User: How does a binder grip a helical surface where a tryptophan and several aliphatic side chains lie among glutamates and small polar groups? That is the problem at this site on UPF0147 protein LS215_1454 from Saccharolobus islandicus.

Target: MSMPYDNEAKIKQAVILLQKIVNDTSVPRNIRRAATDAIRNLQDLGLSPAVRAANAIGILEDISQDPNMPTHARISIWNVVSILETVKD

Starting 68-residue minibinder: SLEEFRRRLEGYRIELQAGADRANALAASGKDPEAERRTVAEAGRTWEARSEARREKKAYRAEQRRLQ

Backbone model:
Amino acid sequence: MSMPYDNEAKIKQAVILLQKIVNDTSVPRNIRRAATDAIRNLQDLGLSPAVRAANAIGILEDISQDPNMPTHARISIWNVVSILETVKD
Amino acid sequence: SLEEFRRRLEGYRIELQAGADRANALAASGKDPEAERRTVAEAGRTWEARSEARREKKAYRAEQRRLQ
Repeated sequence: MSMPYDNEAKIKQAVILLQKIVNDTSVPRNIRRAATDAIRNLQDLGLSPAVRAANAIGILEDISQDPNMPTHARISIWNVVSILETVKD
Repeated sequence: SLEEFRRRLEGYRIELQAGADRANALAASGKDPEAERRTVAEAGRTWEARSEARREKKAYRAEQRRLQ
């Protein structure tokens, strides 16, 4: 069971990785927009860490179906989802 | 059962993390593009299997709520 500060550290790490996607102009605009939406969900303090993580994971799963996603962005999303899956309330 | 889903998803998470780490290392070296492509493809199949299992778990939870 994760301690509360572990959850926020994991969420911060996920946001950092997603921000790199948002700022990478080699990544298609719709994918950068999905990363932005995921960040907004992760930072919604009205929700528990696990709910924030689950919402962000859903967004990232949906955009991962896009065949135009560059390999490096895809790998980054896999890393983000792996981190978020360990966030527990 | 939810425990079976949890065990499957944890296995996929571990495997996917290992694949992503290896793909990043191969990309950084630049010496073996074929191994990089193969590693990414294997991780992609793991991701698809994980995504399906997660959808199955979500459907299982929804059905359990309906039966209550």

Model: It has to cover the nonpolar surface while leaving the polar groups with either partners or water. Every structure here is computed, as is every verdict on whether a mutation helps or harms binding; nothing is measured.

User: What does W47F, in the binder's second helix, do?

Model: Predicted binding is essentially unchanged, so the start remains the running best. The binder's Trp47 lies against target Glu61, Ser64, Trp78 and Val81, and the smaller phenylalanine keeps all but Ser64. The binder shifts, gaining contact with target Ile75 and Trp78 through Ala20, while its Arg13 loses packing against target Ser82 and Thr86. Such gains and losses may cancel.

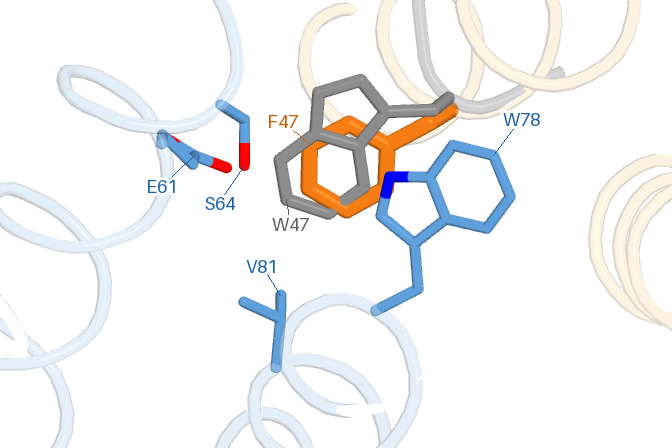
W47F, with the old side chain in gray, the new one in orange, and target Glu61, Ser64, Trp78 and Val81 in blue. Throughout, dashed lines are the polar contacts of just the one model drawn; some don't hold up in repeat predictions, and the text doesn't count them.

User: What if W47F is paired with N24L in the first helix?

Model: The pair comes out far behind in the prediction. The binder's Asn24 only grazes target Ile75 and Asn79 in the start, and the double mutant cannot be placed reliably. Since W47F alone is tolerated, suspicion falls on the leucine.

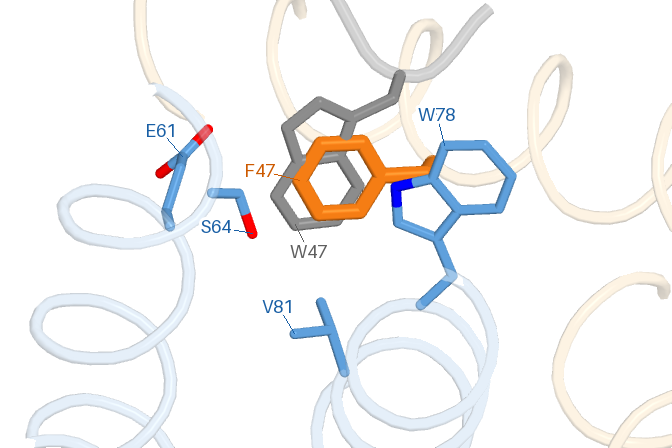
The W47F mutation of the pair, with target Glu61, Ser64, Trp78 and Val81.

User: And N24L alone?

Model: It also ranks far lower than the start, so this mutation is enough to do the damage. The edge of the interface may suit a polar amide better than a branched hydrocarbon, but with no dependable model of the complex, the contacts cannot say.

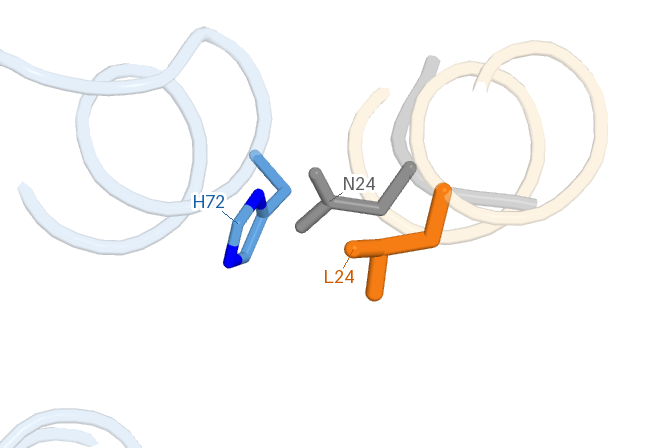
N24L near target His72, with the old binder laid onto the new pose.

User: How does W47Y compare with the start?

Model: It is a much poorer predicted binder, with an uncertain position on the target. Tyrosine differs from the tolerated phenylalanine only by a hydroxyl, which may be costly to bury where the binder's Trp47 meets target Trp78 and Val81.

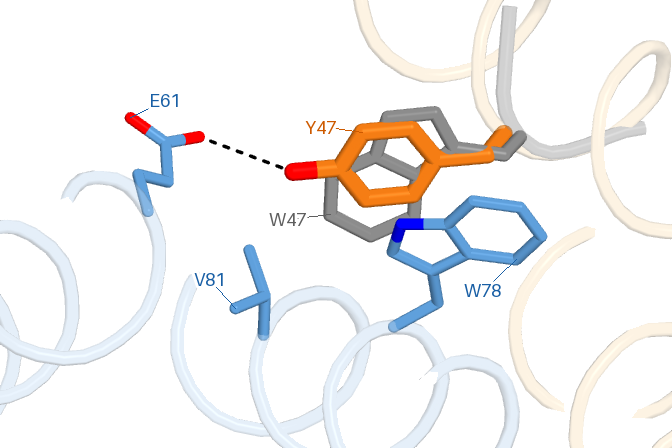
W47Y with target Glu61, Trp78 and Val81, the old binder superimposed on the new pose.

User: What about R50Y, one turn along the second helix?

Model: Predicted binding is reduced. The binder's Arg50 forms salt bridges with target Glu61 and Glu85. Tyrosine instead hydrogen-bonds to Glu85 and the backbone of target Ser82, and the binder moves, taking its Leu16 and Ala43 off target Trp78. The new bonds apparently do not repay the combined loss of salt bridges and packing.

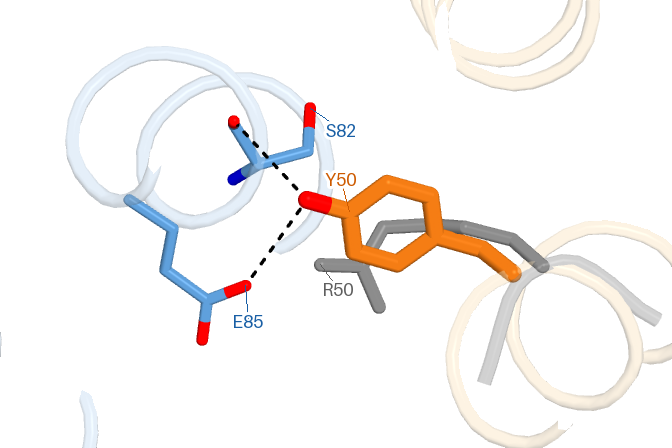
R50Y with target Ser82 and Glu85, the old binder overlaid on the new pose.

User: And A43H, in the same helix?

Model: The calculation strongly disfavors it, and the start is still the running best. The methyl group of the binder's Ala43 rests on target Trp78. A rigid, polar ring may fit poorly there, though no trustworthy arrangement emerges to confirm it.

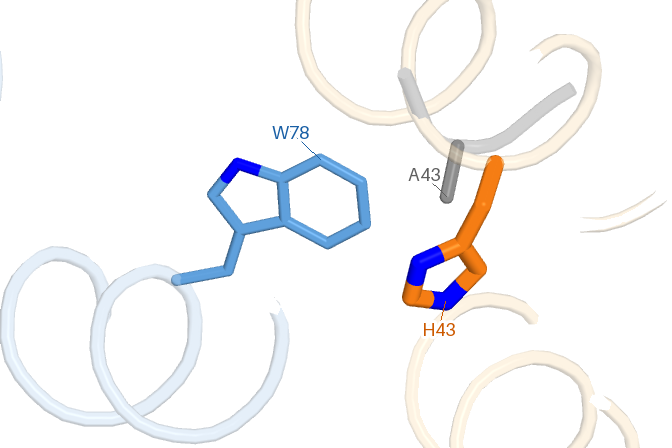
A43H beside target Trp78.

User: What happens with A20V in the first helix?

Model: It comes out far ahead in the prediction and becomes the running best. The binder's Ala20 scarcely reaches target Ile75 and Asn79, whereas valine sits against both and against Trp78. The binder's Val40 also gains contact with that tryptophan. Valine's added methyl groups probably fill a gap over this largely nonpolar patch.

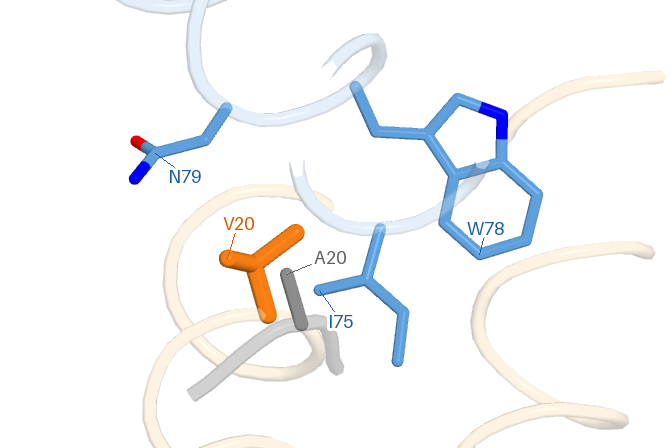
A20V with target Ile75, Trp78 and Asn79.

User: With Val20 carried forward, how does W47F fare?

Model: It ranks far lower than the running best. Phenylalanine touches the same target residues as tryptophan. Elsewhere, binder Arg13 loses contact with target Glu85 and binder Val40 with target Ile75, while binder Arg50 gains packing. These changes do not clearly explain so large a drop, but the step shows that a mutation neutral in one background can be costly in another.

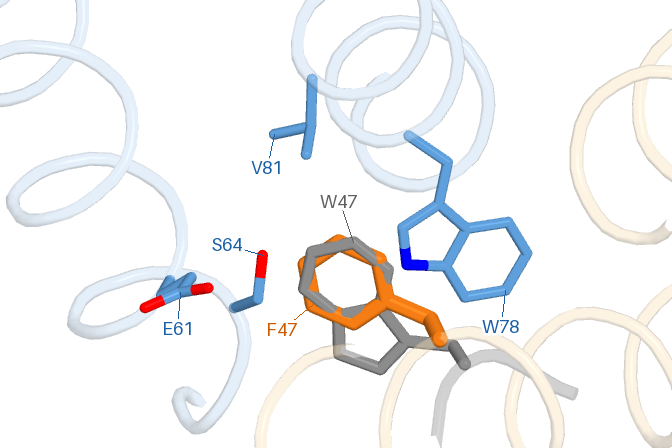
W47F in the Val20 binder, with target Glu61, Ser64, Trp78 and Val81.

User: What does Q17K do in the first helix?

Model: It ranks about level and is not kept. The binder's Gln17 hydrogen-bonds to target Asn79 and Ser82. Lysine keeps the bond to Asn79 and leans against Ser82, although binder Val20 and Val40 lose touch with target Ile75. Either long, polar side chain seems able to serve.

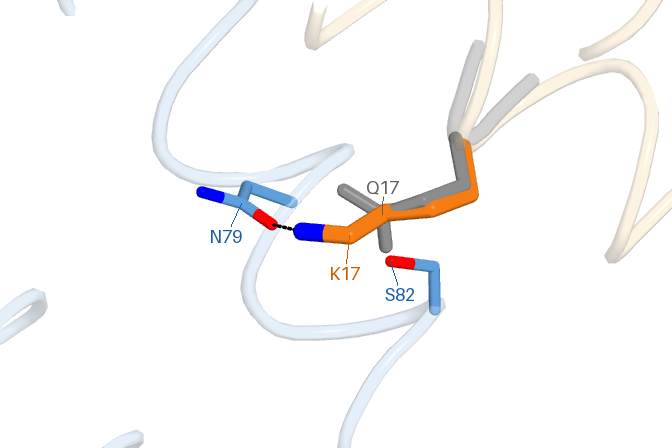
Q17K with target Asn79 and Ser82.

User: And R54H, farther along the second helix?

Model: Predicted binding is greatly reduced. The binder's Arg54 lies along target Glu61 and forms a salt bridge with it, while the histidine variant has no reliable placement. Shorter and mostly uncharged, histidine probably cannot maintain that pairing.

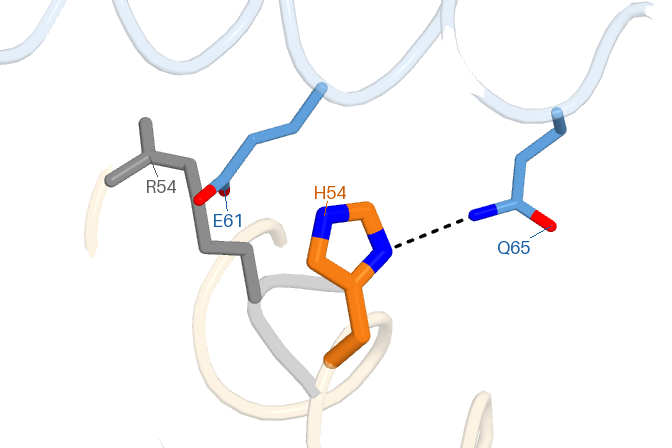
R54H with target Glu61 and Gln65, the old binder laid over the new pose.

User: Back at binder position 43, what about A43M?

Model: The prediction hardly moves, so alanine stays. Methionine meets target Trp78 as alanine does, while binder Leu16 loses its contact with that ring. Size alone therefore seems not to explain the histidine result, since a flexible, nonpolar chain is accommodated.

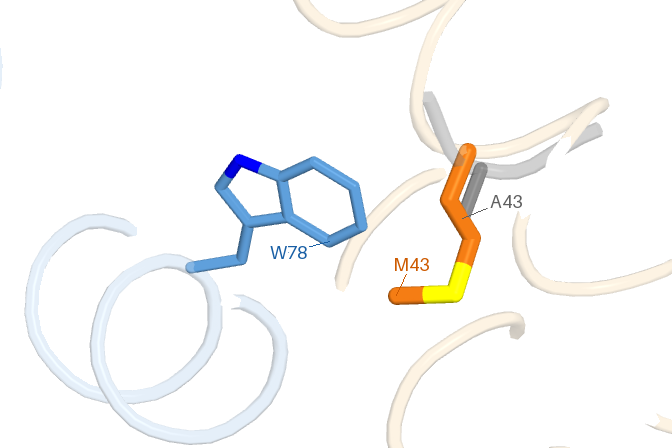
A43M beside target Trp78.

User: What do E36F and W47F, both in the second helix, do together?

Model: They are favored by the calculation and join Val20 in the running best. The binder's Glu36 has no lasting contact with the target, but Phe36 covers target Thr71 and Ile75. Binder Phe47 keeps the tryptophan's partners, and binder Arg50 adds packing against target Glu61, Val81 and Glu85. Because W47F alone ranks far lower in this background, the gain points to Phe36, probably through added nonpolar burial. How E36F would fare with Trp47 retained is unknown.

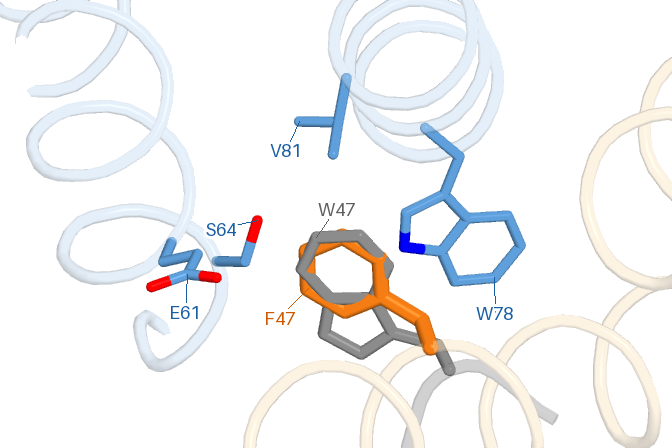
The W47F mutation of this pair, with target Glu61, Ser64, Trp78 and Val81.

User: How about A43Q with its neighbor G44Y?

Model: That design falls far behind in the prediction. Binder Gln43 still touches target Trp78, and Tyr44 reaches target Arg74 and Trp78, where glycine only brushed the tryptophan. Despite other added contacts, binder Gln17 loses its hydrogen bond to target Asn79, and binder Arg13 and Val40 lose packing against target Ser82 and Ile75, respectively. The extra bulk may disturb the fit, but neither mutation can be blamed individually.

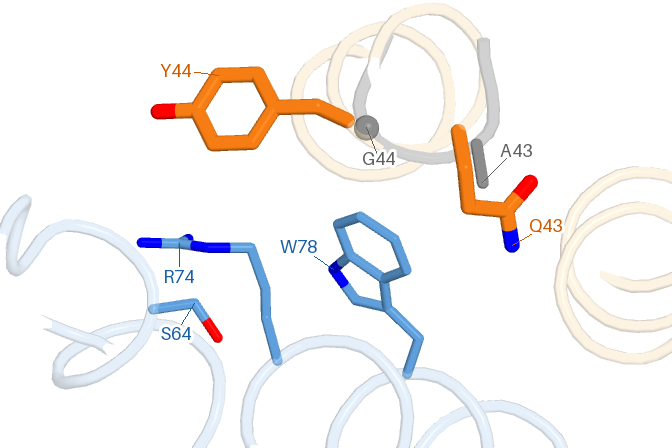
G44Y and A43Q with target Ser64, Arg74 and Trp78.

User: And R50L in the second helix?

Model: It ranks slightly higher and becomes the running best. Leucine gives up the arginine's salt bridges to target Glu61 and Glu85, retaining only packing against Glu85. Binder Ser51 now hydrogen-bonds to target Glu61, and binder Arg13 to target Ser82, although binder Arg54 loses a bond to the backbone of target Ala54. The new bonds may offset the missing charge, which suggests that tyrosine's trouble at this position involves its shape and the shift it causes.

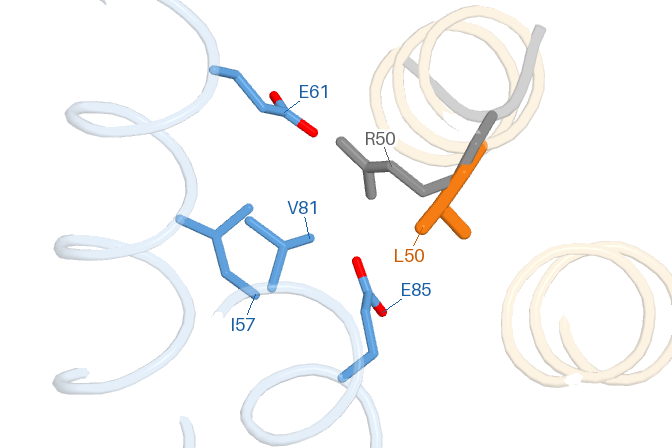
R50L with target Ile57, Glu61, Val81 and Glu85.

User: Which design is best overall?

Model: The one carrying A20V, E36F, W47F and R50L. It is a far better predicted binder than the start, and its interface is modelled with confidence.

Its sequence: SLEEFRRRLEGYRIELQAGVDRANALAASGKDPEAFRRTVAEAGRTFEALSEARREKKAYRAEQRRLQ

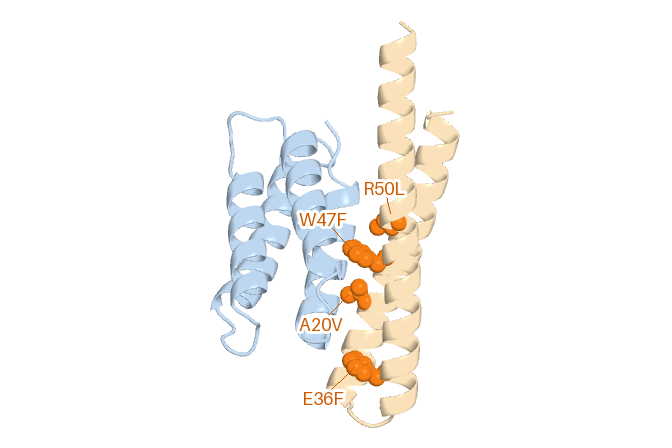
The whole final complex, with the target in pale blue, the binder in pale orange and the side chains that differ from the start as orange spheres.

User: So what does this target want from a binder?

Model: The predictions favor nonpolar cover over target Thr71, Ile75, Trp78 and Val81. On the binder, that means valine at 20 and phenylalanine at 36, supported by Leu16, Val40 and alanine or methionine at 43. Position 47 suits tryptophan or, depending on the rest of the sequence, phenylalanine.

Around that core they favor polar partners: binder Arg13 and glutamine or lysine at 17 for the patch around target Asn79 and Ser82, and binder Ser51 and Arg54 for target Glu61. Binder position 50 needs no charge in the final background, where leucine has a slight edge.

The calculation disfavors binders with leucine at 24, histidine at 43 or 54, tyrosine at 47 or 50, or Gln43 together with Tyr44. It also disfavors combining Val20 with Phe47 in the absence of Phe36, so each side chain is best judged alongside the others.